# Fitting a nanobody to a bacterial immunity protein

The site in question poses a problem of mixed chemistry. Its helices and strands display many acidic side chains and a few basic ones, interspersed with leucines, valines and a tyrosine. A binder has to cover nonpolar surface without stranding charged groups away from water or crowding like charges together.

The target is a bacterial Immunity protein 63 domain-containing protein, possibly one domain of it: MARKIDAPIEFLPAIGRSPYDAEPHVEIRNGELFYVVVERGKEIRRDKAVDLDDLLYLIFKTITFDMACRYLIRLGTDSTDQRSIIFSKQEELLGILNEEWKLLVQVEHAEV

The starting binder is a 112-residue nanobody: EVQLVESGGGLVQAGGSLRLSCVASGIPDGFLRAAWYRQPPGNERDWVATIRLISTDYADSVKGRFTVSRDNAKNTLYLQMNSLEPEDTATYYCWDQNNQIWGQGTLVTVSS

The predicted pose of the binder on its target:
């Protein structure tokens, strides 16, 4: 999946890593899957995934958001359209991976 | 604030049927990805069924007997339970993946 969108290896979350990591990671607890986001040593988000498909969506939503932010920086624009550019790029990247994921993130973007 | 309220539980004889409902409030787009879980008395919570944008999936123990569906106009998730067995006795919970929330549960008791 990451190769289809040329995602940098450093964007991939660790699986089974210690909770002391400063990066997003995946946890399995009592047979349940979690996507965990840590910033500056603090857990700021913990999302339960129903299954592997949900977990992969959460992972690649974060990866493609970061890629979209980097895309915006490379454009070198100070446009007031920055949010729209990021959202459109993220939707494009997710659509390369999975069309349902693109539709899901489009709904989430419309709610913001 | 997003809230989920299950209903439709009750006492039913083996071989009977029930239809559970899970009504979402505070979600303008309704259910995108959602699941039903159940917790038998004295046991851990078990996954029952998942509904996605274009697919559904079921635990082996309920496949062919249970059907998950949704009505976007009513912000309601359904679980149709047919050919009920005593081992289906449990508190049934709905889970909304997008908002990471549980309902309060509805009790289903299947008597022999």
């Amino acid at each position: 999946m990451a190769r289809k969108i040329d995602a940098p290896i450093e964007f991939l979350p660790a699986i089974g890593r210690s909770p002391y990591d400063a990066e997003p990671h995946v946890e399995i607890r009592n047979g349940e899957l979690f996507y965990v986001v840590v910033e500056r040593g603090k857990e700021i988000r913990r999302d339960k995934a129903v299954d592997l498909d949900d977990l992969l969506y959460l992972i690649f939503k974060t990866i493609t958001f970061d890629m979209a932010c980097r895309y915006l920086i490379r454009l070198g624009t100070d446009s007031t359209d920055q949010r729209s550019i990021i959202f459109s790029k993220q939707e494009e990247l997710l659509g390369i991976l999975n069309e349902e994921w693109k539709l899901l993130v489009q709904v989430e973007h419309a709610e913001v | 604030e997003v809230q989920l309220v299950e209903s439709g539980g009750g006492l039913v004889q083996a071989g009977g049927s029930l239809r559970l409902s899970c009504v979402a409030s505070g979600i303008p787009d309704g259910f995108l990805r959602a699941a039903w879980y159940r917790q038998p008395p004295g046991n851990e919570r078990d996954w029952v069924a998942t509904i996605r944008l274009i697919s559904t999936d079921y635990a082996d123990s309920v496949k062919g007997r249970f059907t998950v569906s949704r009505d976007n106009a009513k912000n309601t998730l359904y679980l149709q339970m047919n050919s009920l067995e005593p081992e289906d006795t449990a508190t049934y919970y709905c889970w909304d993946q997008n908002n990471q929330i549980w309902g309060q549960g509805t009790l289903v008791t299947v008597s022999s």

Residues are numbered sequentially along each chain, not by an antibody scheme. All structures and changes in binding described here are computed, not measured. Each design is made from, and compared with, the best so far, called the reference. Replacements are always in the binder, which begins with no reliable docked pose.

## 1. Q100N

Q100N, in CDR3, reduces predicted binding. Asparagine keeps the amide but shortens its reach by one carbon. Neither version docks convincingly, so no contact accounts for the drop.

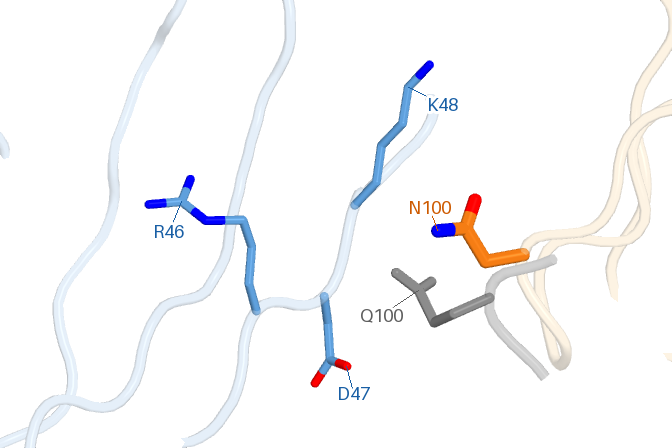
Q100N near target Arg46, Asp47 and Lys48, with the old side chain gray, the new one orange and target residues blue. Only one of the repeated predictions is pictured each time, with dashes for its possible hydrogen bonds; a bond that most other predictions lack is treated as absent in the text.

## 2. D29F + L53G

With D29F + L53G, the design ranks worse. CDR1 trades an acid for an aromatic ring, while CDR2 loses a nonpolar side chain and gains flexibility. The pose remains uncertain, and the effects cannot be separated.

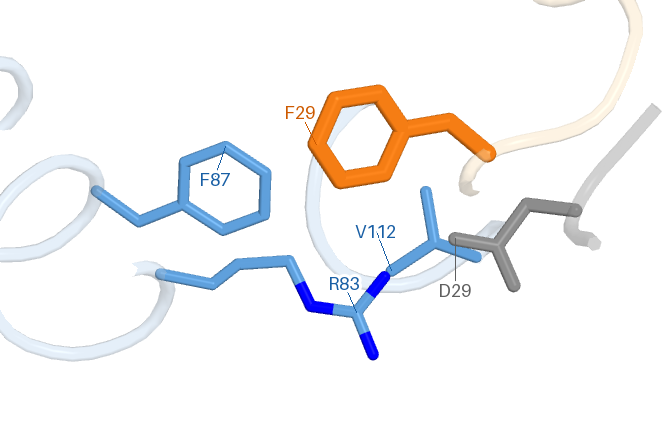
D29F with target Arg83, Phe87 and Val112, the old binder overlaid on the new pose.

## 3. L32A

L32A also lowers predicted binding. It trims a CDR1 leucine to a methyl group, but without a dependable pose the cause is unknown.

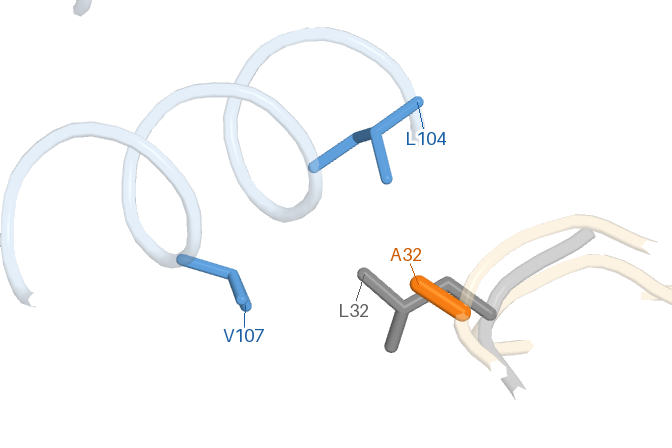
L32A beside target Leu104 and Val107.

## 4. R33L

R33L ranks worse. Removing a positive charge from CDR1 could be costly against an acidic surface, though no trustworthy contacts support that inference here.

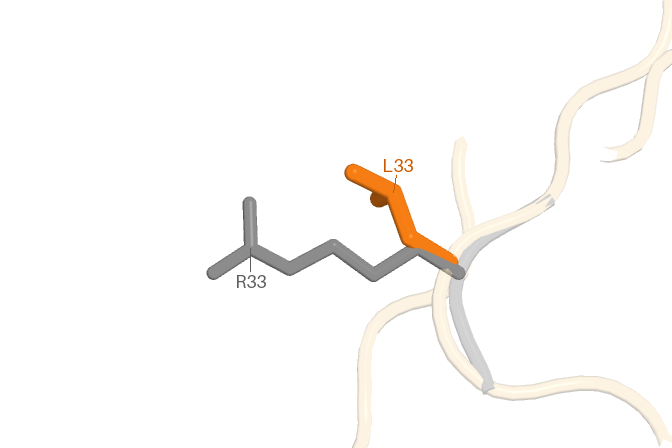
R33L, the old binder overlaid on the new pose, with no target residue near enough to draw.

## 5. L53I + S55T

L53I + S55T leaves predicted binding essentially unchanged. Both put β-branched side chains into CDR2, and contacts can now be read. Binder Ile53 lies against target Leu103 and Leu104 and hydrogen-bonds through its backbone to Glu100, which binder Thr55 grazes. A clearer pose brings no gain in rank, so the starting sequence remains the reference.

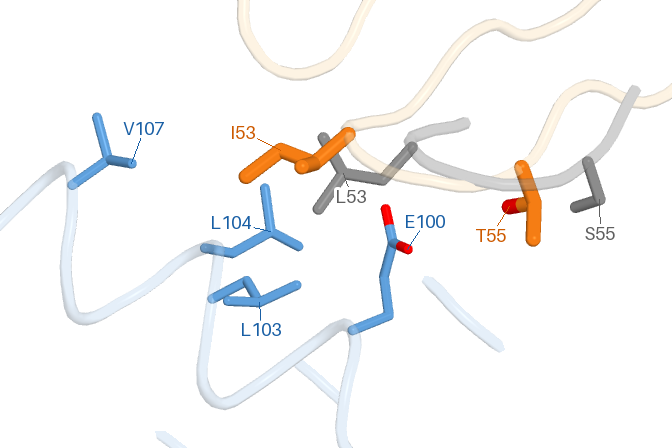
L53I + S55T with target Glu100, Leu103, Leu104 and Val107.

## 6. R52Y

Predicted binding falls with R52Y. A neutral aromatic side chain replaces a CDR2 arginine. Lost attraction to the target's acids is plausible, but neither model is settled enough to show it.

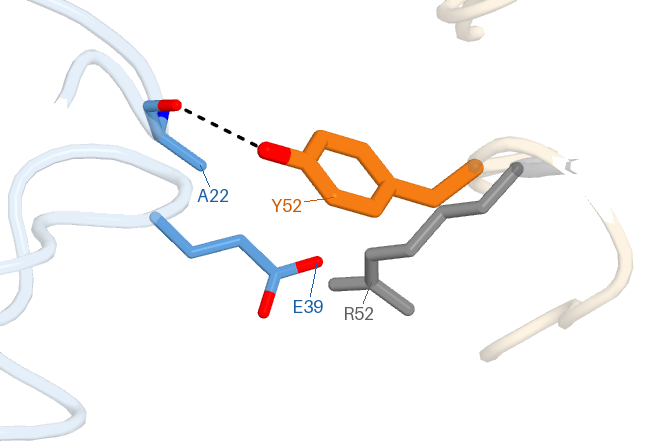
R52Y with target Ala22 and Glu39, the old binder overlaid on the new pose.

## 7. R33D

R33D ranks worse, again without a reliable pose. Reversing this CDR1 charge and removing it, as in design 4, both do harm, which suggests that the arginine itself is useful.

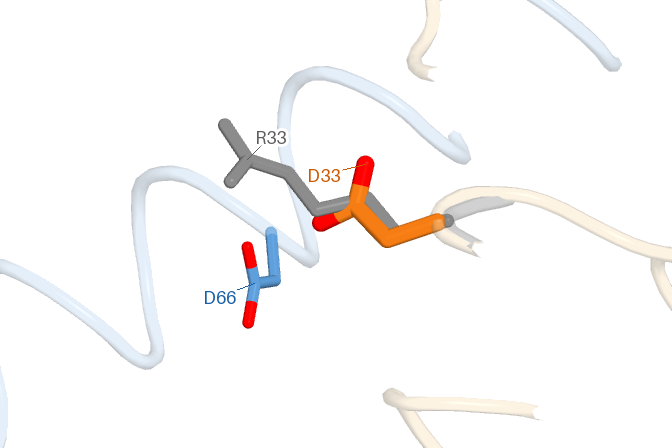
R33D with target Asp66, the old binder overlaid on the new pose.

## 8. P28R + G30S + I54L + S55T

P28R + G30S + I54L + S55T improves predicted binding and becomes the reference. The nanobody now takes up a definite pose. In CDR1, Arg28 rests against target Glu111, while Ser30 makes no consistent contact. In CDR2, Leu54 only brushes target Glu100, and Thr55 has no stable partner.

Such sparse contacts hardly explain the gain. Replacing a proline and a glycine may reshape CDR1, but no single replacement can be credited.

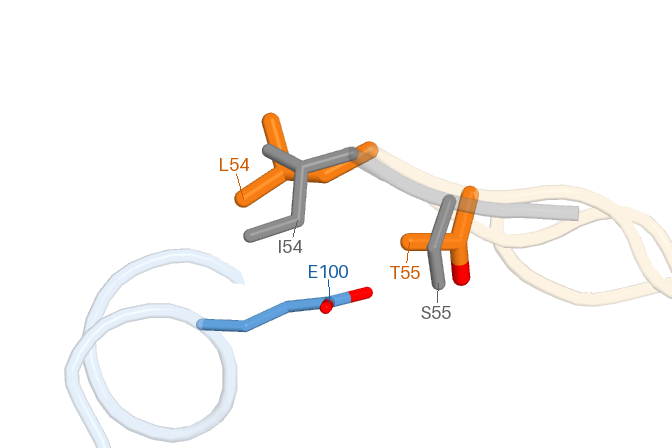
I54L + S55T near target Glu100.

## 9. R33L + A35L + T50V + L54P

R33L + A35L + T50V + L54P ranks far worse, and the pose is lost. In the reference, binder Arg33 forms a salt bridge with target Asp54 and lies against Tyr57 and Leu104. Leucine cannot supply that charge pairing, which fits the earlier results at this position.

The other replacements may contribute. Binder Ala35 and Thr50 both sit against target Val50, where extra bulk or a lost hydroxyl could matter, and proline constrains the CDR2 backbone near target Glu100.

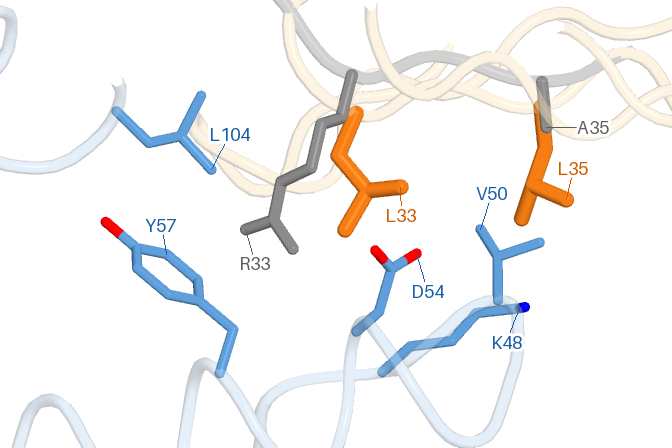
R33L + A35L overlaid on the reference pose, with target Lys48, Val50, Asp54, Tyr57 and Leu104.

## 10. D29N + T50E

Predicted binding drops sharply with D29N + T50E, leaving no credible pose. Binder Asp29 touches target Val107 and sits near the like-charged Glu111, so neutralizing it looks harmless. However, binder Glu50 puts a carboxylate where threonine met the nonpolar target Val50. That may be the larger cost, although the pair does not isolate it.

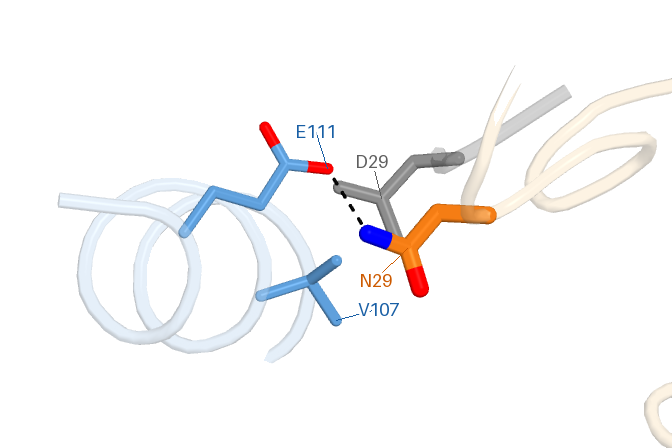
D29N beside target Val107 and Glu111.

## 11. D29N + Q100N

D29N + Q100N ranks far worse and also fails to dock convincingly. In the reference, binder Gln100 lies along target Asp47 and Lys48 and hydrogen-bonds to the Lys48 backbone. Asparagine may be too short to reach this strand. Yet D29N is common to this design and the previous one, so it remains a suspect too.

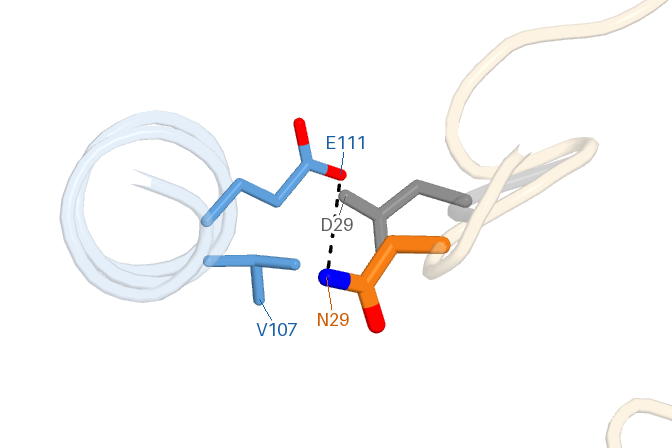
D29N with target Val107 and Glu111.

## 12. L53I + Q97S

L53I + Q97S ranks better and is carried forward as the reference. Binder Ile53 keeps the leucine's contacts with target Glu100, Leu103 and Leu104, including the backbone hydrogen bond to Glu100. Its neighbor Leu54 gains a backbone hydrogen bond to that same glutamate.

In CDR3, Gln97 had bonded to the backbone of target Lys48 and leaned on Asp54. The smaller Ser97 instead hydrogen-bonds to Asp54, a natural pairing of hydroxyl and carboxylate. Either loop could be the source of the gain.

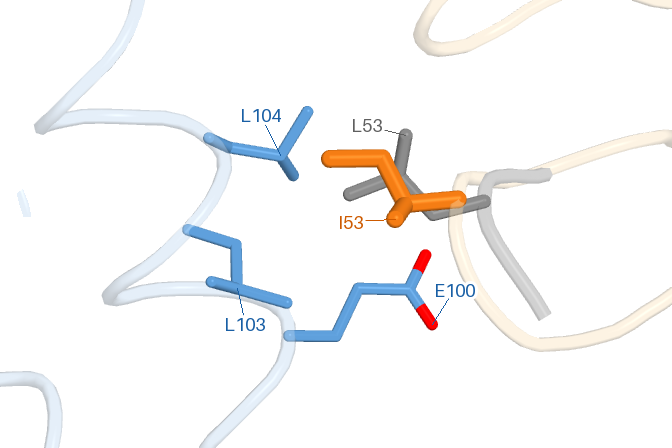
L53I against target Glu100, Leu103 and Leu104.

## 13. S97Q + Q100N

S97Q + Q100N greatly reduces predicted binding. The pose dissolves, taking with it the bonds from binder Ser97 to target Asp54 and from binder Gln100 to the target's Lys48 backbone. Glutamine at 97 allowed a pose in design 8, so suspicion falls more on shortening Gln100.

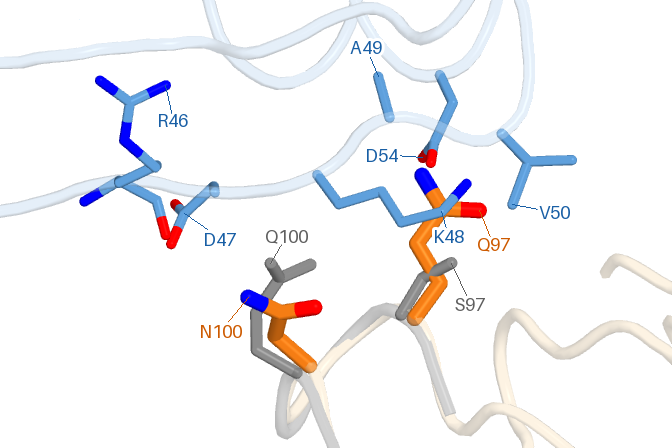
S97Q + Q100N overlaid on the reference pose, with target Arg46, Asp47, Lys48, Ala49, Val50 and Asp54.

## 14. L32R + R33S + L54N + S97N

L32R + R33S + L54N + S97N ranks far worse, with no dependable pose. Arginine at 32 brings a charge to where leucine met target Leu104 and Val107, and serine at 33 cannot form the salt bridge to target Asp54. The asparagines replace Leu54, which covered target Glu100 and Leu103, and Ser97, another partner of Asp54. Any of these could be responsible.

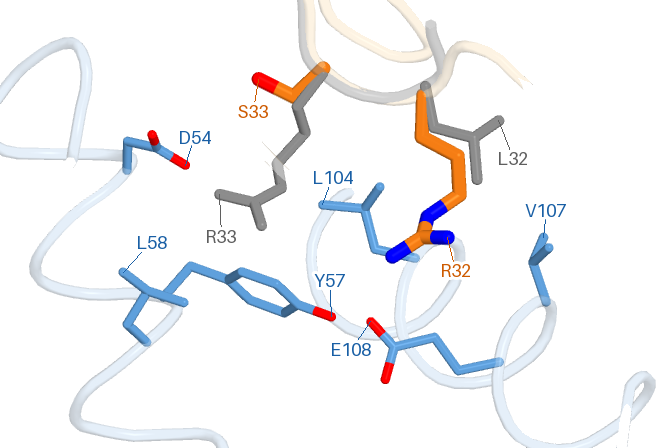
L32R + R33S overlaid on the reference pose, with target Asp54, Tyr57, Leu58, Leu104, Val107 and Glu108.

## 15. T55Y + Q100D

Predicted binding is much reduced by T55Y + Q100D, and docking again becomes uncertain. Tyrosine adds a large ring where threonine only grazed target Glu100. Aspartate at binder position 100 is shorter than glutamine, cannot donate a side-chain hydrogen bond to the target's Lys48 backbone, and may be repelled by Asp47. This fits a need for Gln100 without proving it.

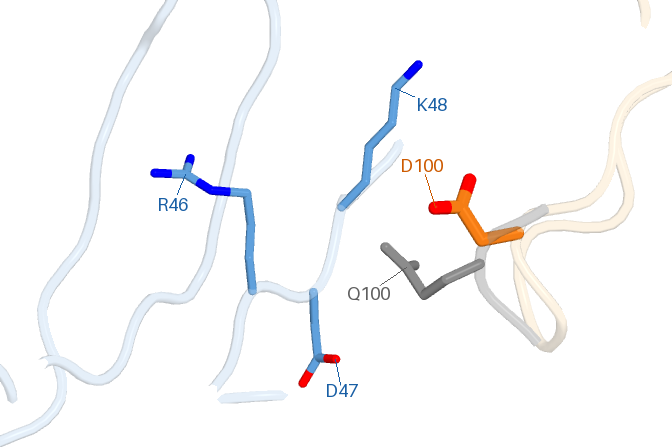
Q100D near target Arg46, Asp47 and Lys48.

## 16. D29E

D29E ranks about level with the reference and is not kept. Binder Glu29 retains the contact with target Val107 and adds a backbone hydrogen bond to Glu111, but the two negative charges remain close. An extra bond need not bring a net gain.

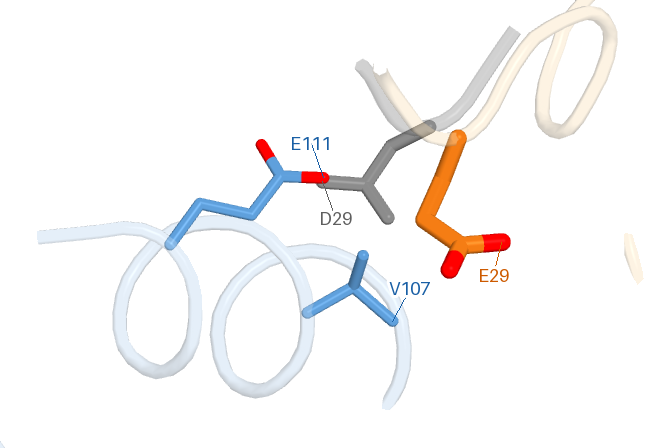
D29E beside target Val107 and Glu111.

## 17. S97D

S97D alone cuts predicted binding severely, and the pose is lost. The serine hydrogen-bonded to target Asp54, whereas aspartate would set one carboxylate against another. Repulsion in place of a hydrogen bond is the likely explanation.

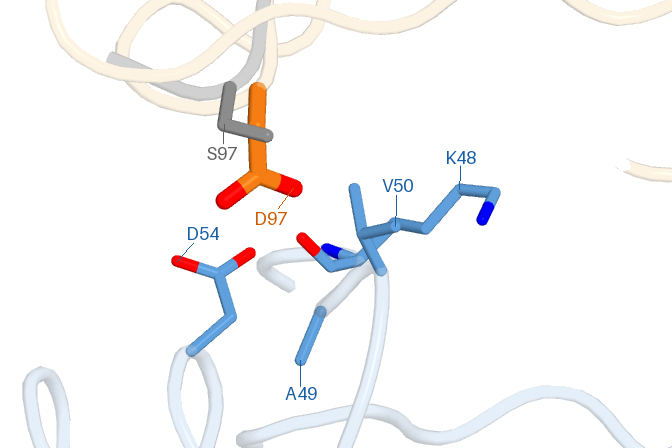
S97D overlaid on the reference pose, with target Lys48, Ala49, Val50 and Asp54.

## 18. L32A

This time L32A ranks far better, and it becomes the reference. Leucine had pressed against target Leu104 and Val107, which alanine only skims. Binder Asp29 leaves Val107 and escapes the nearby charge of Glu111, while binder Ala35 loses contact with target Val50. Binder Arg33 comes near the like-charged target Lys61, and Thr55 now hydrogen-bonds to target Glu100.

Less bulk at 32 may let the nanobody seat itself more comfortably. The same replacement ranked worse in design 3, so its value depends on the surrounding sequence, perhaps because a pose must first be established.

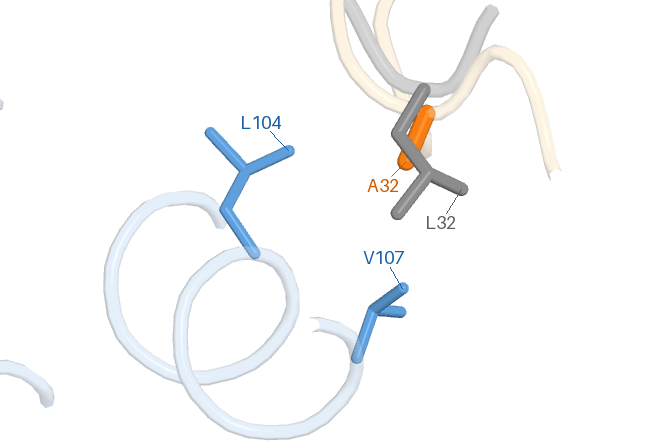
L32A with target Leu104 and Val107.

## 19. R28Q + A32H + T55S + S97T

R28Q + A32H + T55S + S97T reduces predicted binding and is set aside. Binder Gln28 grazes target Glu111 much as arginine did, and His32 restores bulk against target Val107. Ser55 keeps the side-chain hydrogen bond to target Glu100 but loses the backbone one. Ser97 had only light contact with target Val50 and Asp54 in this reference, and threonine merely adds a brush with Lys48. Crowding at 32 or the lost bond at 55 could explain the decline.

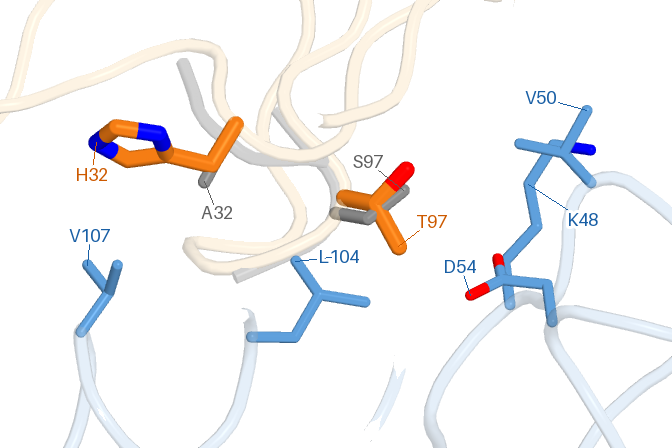
A32H + S97T with target Lys48, Val50, Asp54, Leu104 and Val107.

## What the predictions favor

Design 18 is the best overall. It carries P28R + G30S + L32A + L53I + I54L + S55T + Q97S and ranks far better than the start, with a modelled interface of moderate confidence.

Its sequence is: EVQLVESGGGLVQAGGSLRLSCVASGIRDSFARAAWYRQPPGNERDWVATIRILTTDYADSVKGRFTVSRDNAKNTLYLQMNSLEPEDTATYYCWDSNNQIWGQGTLVTVSS

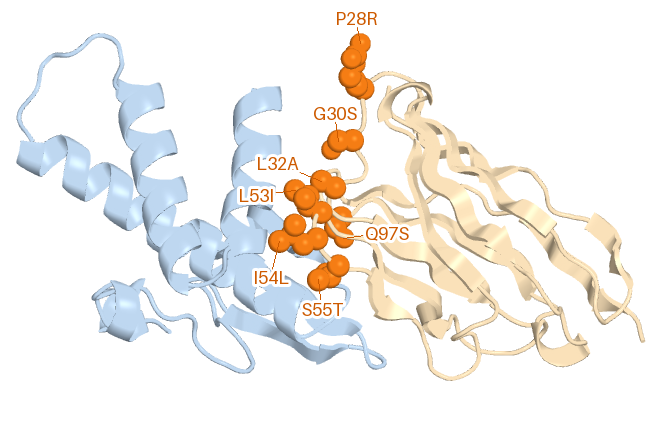
The final complex, with the target pale blue, the binder pale orange and side chains that differ from the start as orange spheres.

The predictions favor positive charges placed against the target's acids. Binder Arg33 forms salt bridges with target Asp54 and Glu108 while lying against Tyr57 and Leu104. Binder Arg52 pairs with target Asp51 and Asp53. Replacing either arginine alone ranks worse in the starting sequence.

Along the helix bearing target Glu100, the models favor aliphatic side chains and available hydrogen-bond donors. Binder Ile53 and Leu54 together cover target Leu103 and Leu104, and their backbones join Thr55 in bonding to Glu100. On the target's strand, Lys48 is held by a hydrogen bond from framework Tyr37 and by contact with binder Trp95 and Trp102. Binder Gln100 appears to have the length and amide needed to reach the Lys48 backbone.

In this pose, the predictions prefer a small side chain at binder position 32 and accommodate a small, neutral one at 97. They argue against an acid at 97, losing either arginine and, less firmly, shortening Gln100 or putting a charge at binder position 50, facing the target's valine.